# A nanobody against an Amycolatopsis polyketide cyclase

The target is the Amycolatopsis protein "polyketide cyclase / dehydrase and lipid transport".

Target sequence: MLRQGVTRSIGIAARPADVVAFVADPETMPRYAPEFAKSVTPSGAAWVAETSRGTLQVSPVVAAAAGTVDFHLTAADGSVTVAHTRTFANGDGAEFVFTLLLPESAAADVLADQGRVLEVELARLKELLETS

Starting nanobody, numbered sequentially along the chain: QVQLQESGGGLVQPGGSLRLSCAASGDISSMLSVGWYRQAPGHQRELVAVKYIGTKPEYTESVKGRFTISRDNARKMVYLQMNSLKPEDTAVYYCNAKAPYRGYLPRPPRRYWGQGTQVTVSS

All structures and binding outcomes here are computed predictions, untested by experiment.

## The CDR2 and CDR3 contacts

Trial 1 makes the mutations E58P+R107Y, and predicted binding declines sharply. In the starting binder, E58 of CDR2 forms a salt bridge with target R31, and R107 of CDR3 rests against target A45. The variant has no reliable pose. Proline may distort the backbone, but either mutation could be responsible.

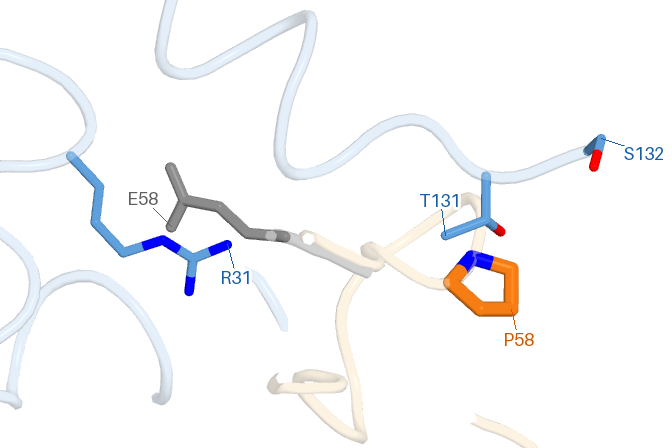
E58P, overlaid on the earlier pose near target R31 and T131, with the old side chain gray, the new one orange and target residues blue. Each close-up shows one of several predicted models, with close polar atoms joined by dashes; a bond that most other predictions lack is treated as absent in the text.

Carrying L105K+P108W, the binder of trial 2 is predicted to be impaired relative to the incumbent, the best design so far. These CDR3 positions originally touch target V61 (L105) and P42, A45, A46 and W47 (P108). The variant cannot be placed confidently; a charge and a bulky ring may suit this largely nonpolar surface poorly.

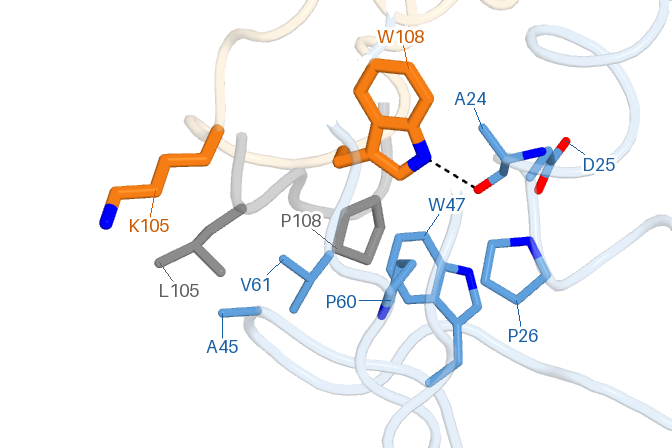
L105K+P108W beside target A45, W47 and V61.

In trial 3, Y52F+L105F appears to leave modelled binding about the same, and the incumbent stays. Without the hydroxyl, binder F52 keeps target F22 and T28 but loses the D25 hydrogen bond and the R31 contact. Binder F105 still meets target V61, and neighbouring Y104 gains target A63, which may offset the losses.

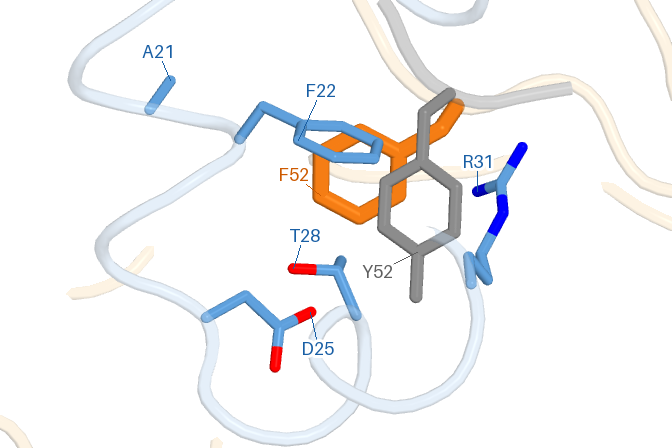
Y52F among target F22, D25, T28 and R31.

With T55S+K98R in trial 4, predicted binding goes far down. Binder T55 lies against target F22, L128 and L129, while binder K98 pairs with the acidic D25 and E27. No dependable pose emerges. Serine removes a methyl group from a hydrophobic patch, and arginine reshapes the charged contact; either could matter.

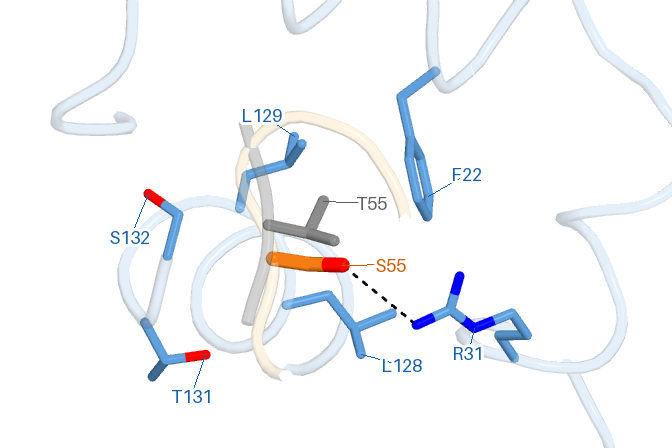
T55S near target F22, L128 and L129.

The Y52F+Y101N variant of trial 5 is a far weaker predicted binder than the incumbent. It removes both the hydroxyl bonded to target D25 and the CDR3 ring covering target A24 and D25. Its placement is uncertain, but weakening two contacts around one aspartate may be too costly.

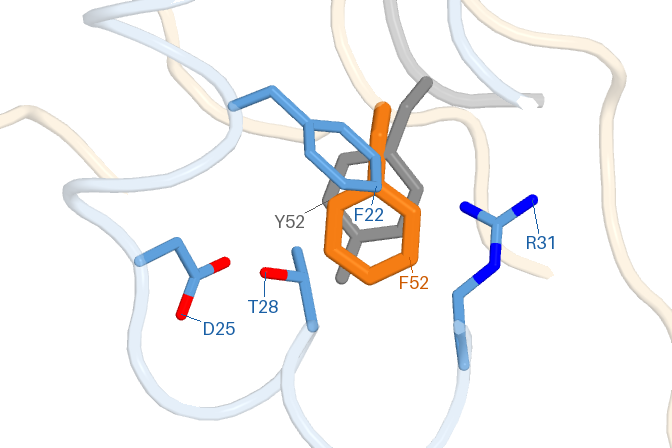
Y52F with target F22, D25, T28 and R31.

Introduced in trial 6, I53T+T55V is a predicted improvement and becomes the incumbent. Binder position 53 only grazes target D18, before and after. V55 keeps target F22 and L128, though not L129, and binder K56 gains a backbone hydrogen bond to target R31. Exchanging threonine's hydroxyl for a methyl plausibly suits the hydrophobic patch, although neither mutation is tested alone.

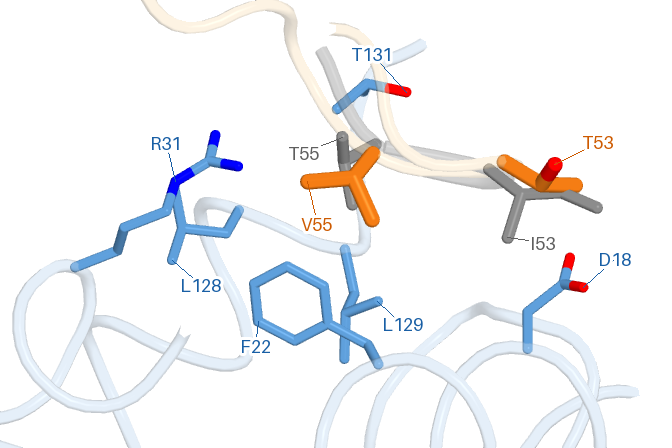
I53T+T55V beside target D18, F22, L128 and L129.

## Binder position 103 and the surrounding loops

Trial 7 makes the change K56R+G103D, and the computed outcome is a decline. Binder R56 retains target R31 and T131 but loses lysine's salt bridge to E127 and backbone bond with L128. In CDR3, G103 scarcely reaches target V62, whereas D103 meets A63 and A64 and hydrogen-bonds to the A64 backbone. Binder residues 104–106 gain contacts with target A63 and S59 but shed packing against V61 and V62, suggesting a costly shift of the loop.

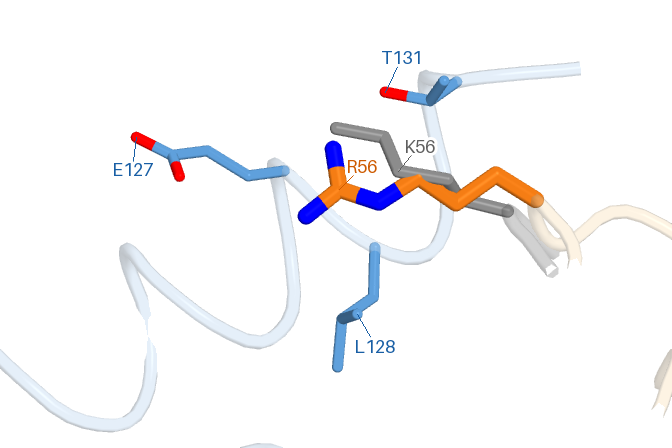
K56R near target E127, L128 and T131.

With K56L+G103L, the binder of trial 8 is severely impaired in the prediction and finds no clear pose. Leucine cannot reproduce binder K56's salt bridge to target E127, and at position 103 it adds a branched side chain near target V62 that the loop may not accommodate.

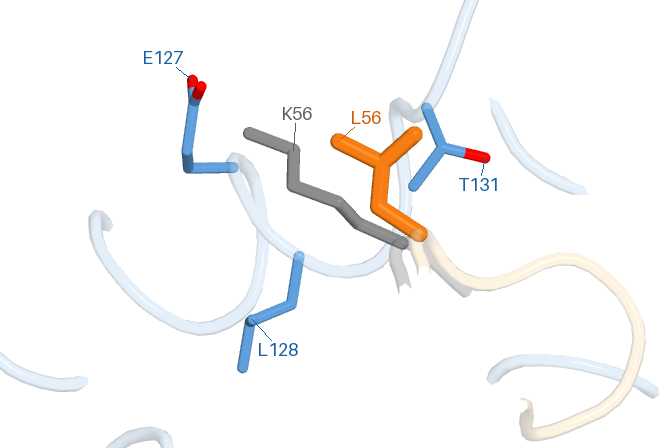
K56L, overlaid on the earlier pose, near target E127, L128 and T131.

In trial 9, Y52F+G103D appears to leave modelled binding far worse. The incumbent's Y52 hydrogen-bonds to target D25, which phenylalanine cannot do, and its G103 barely meets target V62. Without a trustworthy pose, the contacts do not explain why this pair fares so much worse than Y52F+L105F.

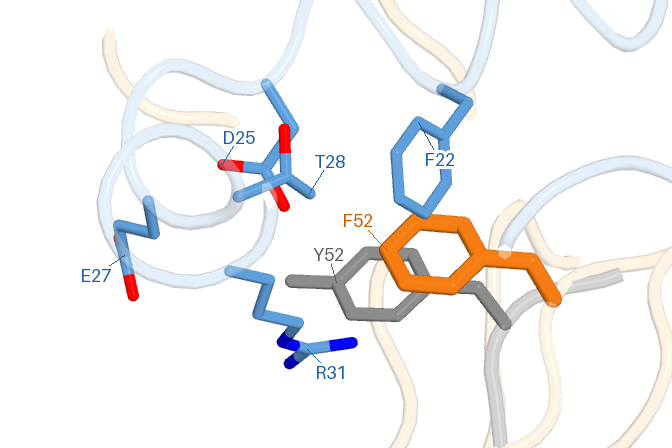
Y52F beside target F22, D25, E27 and T28.

If G103N+R107S is made, as in trial 10, predicted binding drops steeply. Serine shortens the side chain that lies on target A45, while asparagine replaces a flexible glycine near target V62. The new contacts are uncertain, and either mutation might unsettle CDR3.

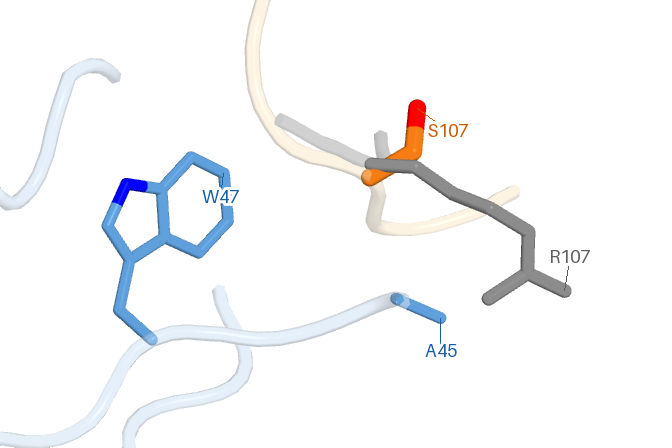
R107S near target A45 and W47.

## CDR3 around target W47, V62 and E27

The Y101N+P108K variant of trial 11 is expected to bind far more weakly than the incumbent. There, binder Y101 touches target A24, D25 and W47 and hydrogen-bonds to D25, while binder P108 also meets W47. The variant docks unconvincingly, perhaps because two polar replacements strip packing from that tryptophan.

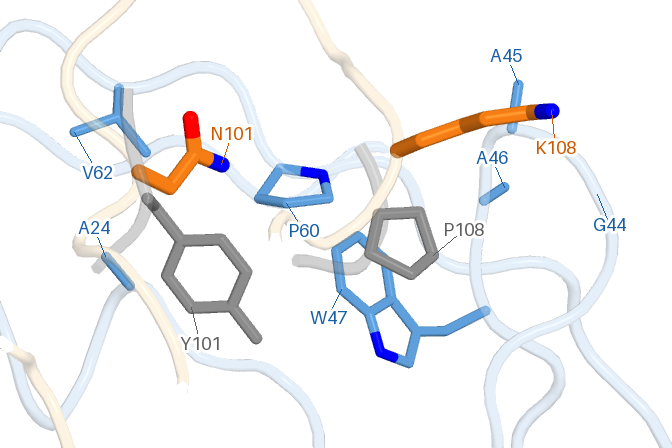
Y101N+P108K around target A24, A45, A46 and W47.

In trial 12, G103M+P106I is a large predicted setback. Binder P106 sits on target P60 and V62, with G103 at the edge of that patch. No pose is secure. Both replacements are hydrophobic, so the loss may reflect the loop shape that glycine and proline allow.

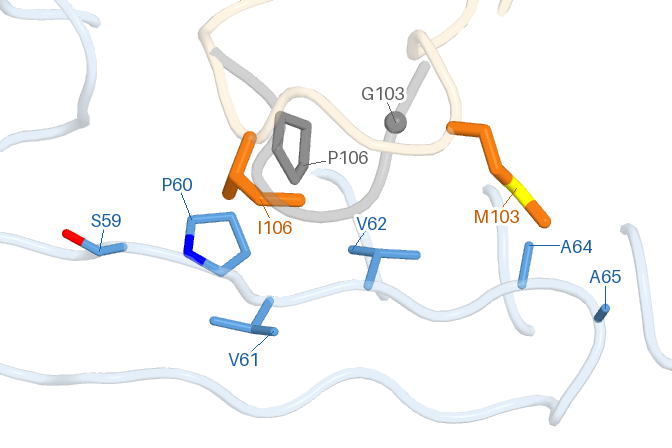
G103M+P106I beside target P60, V62 and A64.

Trial 13 introduces P57L+R111M, and the result is a steep decline in computed binding. Binder P57 in CDR2 only brushes target R31, whereas R111 in CDR3 forms a salt bridge with target E27. The variant's position is unresolved. Losing that charge is a plausible cause, as is altering the CDR2 backbone.

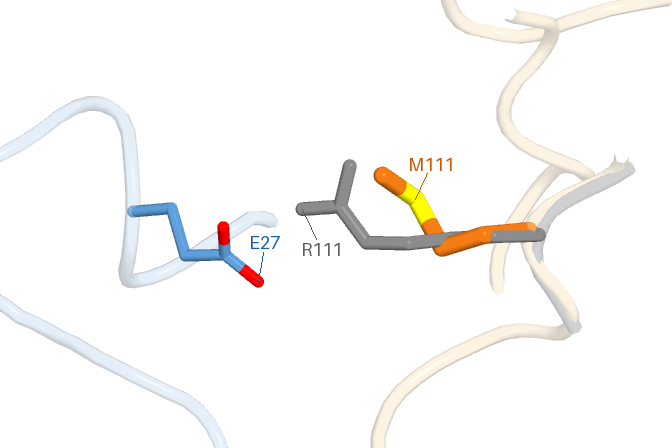
R111M beside target E27.

Carrying Y101M+G103D, the binder of trial 14 is greatly improved in predicted binding and becomes the incumbent. M101 keeps target D25 and W47 while giving up tyrosine's hydrogen bond and A24 contact. D103 hydrogen-bonds to the backbone of target A64, where glycine merely skims V62. Since G103D also appears in two losing pairs, its value seems to depend on context; flexible methionine may let the loop settle around the new bond.

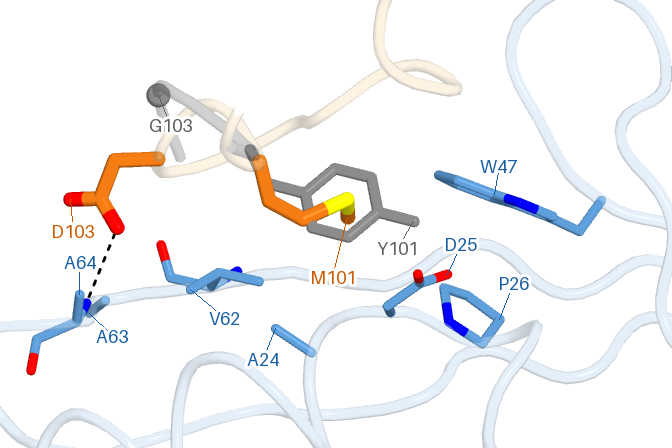
Y101M+G103D with target D25, W47, V62 and A64.

## CDR2 around target F22 and R31

In trial 15, Y52H+P109S appears to leave the modelled binder far worse. H52 retains only target F22, losing the packing on D25 and T28 and the D25 hydrogen bond. In CDR3, S109 loses proline's marginal touch on target W47. The smaller ring at 52 looks the likelier cause, though serine could also loosen the loop.

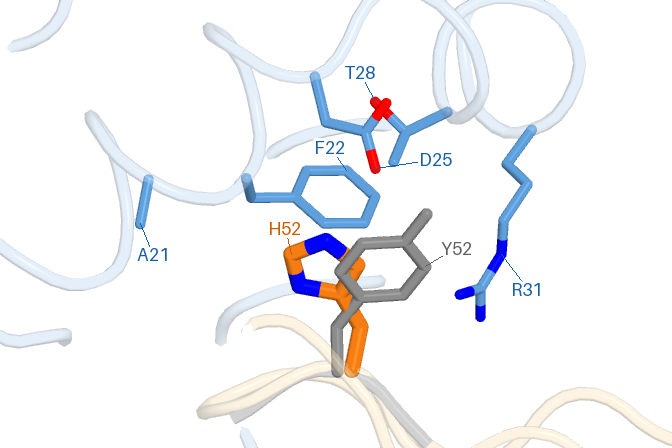
Y52H among target F22, D25 and T28.

With K56R+E58K in trial 16, predicted binding goes up, giving a new incumbent. Unlike in trial 7, binder R56 preserves the salt bridge to target E127 and the backbone bond with L128; it also keeps the R31 bond but loses T131. Binder K58 still lies against target R31, without the salt bridge, which is evidently dispensable here. These contacts do not explain the gain.

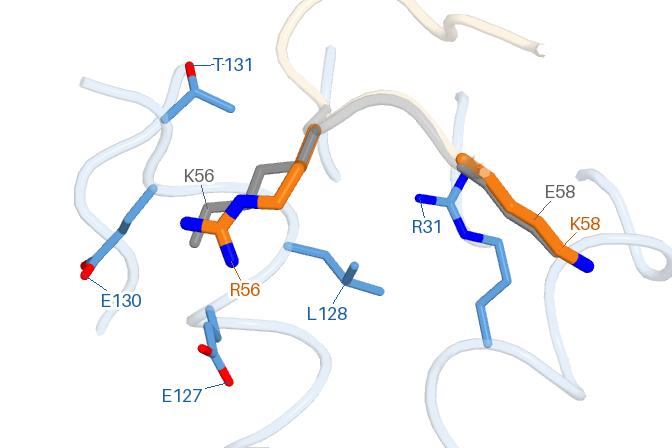
K56R+E58K near target R31, E127, L128 and E130.

The Y52R+G54L variant of trial 17 is predicted to be far weaker than the incumbent. Binder Y52 fits against target F22, D25 and T28, and G54 lightly borders target D18, L128, L129 and T131. No credible pose results. Arginine removes the aromatic ring, and leucine may crowd the turn.

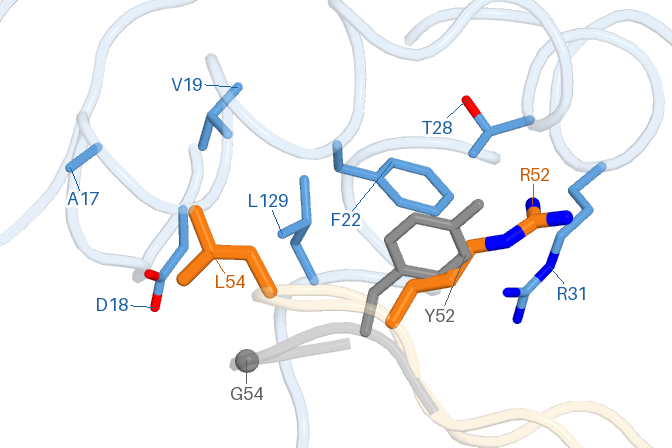
Y52R+G54L, overlaid on the earlier pose, near target D18, F22, T28 and L129.

## The whole interface

The best design, from trial 16, carries I53T+T55V+K56R+E58K+Y101M+G103D. Its interface is confidently modelled, and it is predicted to bind far better than the start.

Final sequence: QVQLQESGGGLVQPGGSLRLSCAASGDISSMLSVGWYRQAPGHQRELVAVKYTGVRPKYTESVKGRFTISRDNARKMVYLQMNSLKPEDTAVYYCNAKAPMRDYLPRPPRRYWGQGTQVTVSS

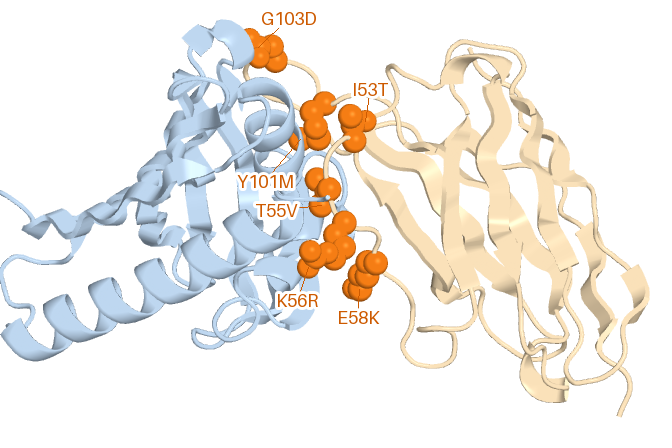
The final complex, with the target pale blue, the binder pale orange and side chains that differ from the start as orange spheres.

In the binder's CDR2, the predictions favor tyrosine at 52 against target F22, D25 and T28, a small hydrophobic residue at 55 against F22, L128 and L129, and a positive charge at 56 that reaches E127. Position 58 need not be acidic.

In CDR3, they favor K98 and R111 facing the target's acidic D25 and E27 patch, and methionine at 101 on target W47 together with aspartate at 103 bonded to the A64 backbone. Binder Y104 pairs backbones with target V62, while P106, R107 and P108 cover the largely nonpolar surface around target P60, A45 and W47.

They disfavor designs that replace the loop prolines, remove the positive charges at 56, 107 or 111, put bulky hydrophobic residues at 54 or 103, or place histidine or arginine at 52 or asparagine at 101. Every trial changes two residues, so these preferences are firmest for the combinations tried.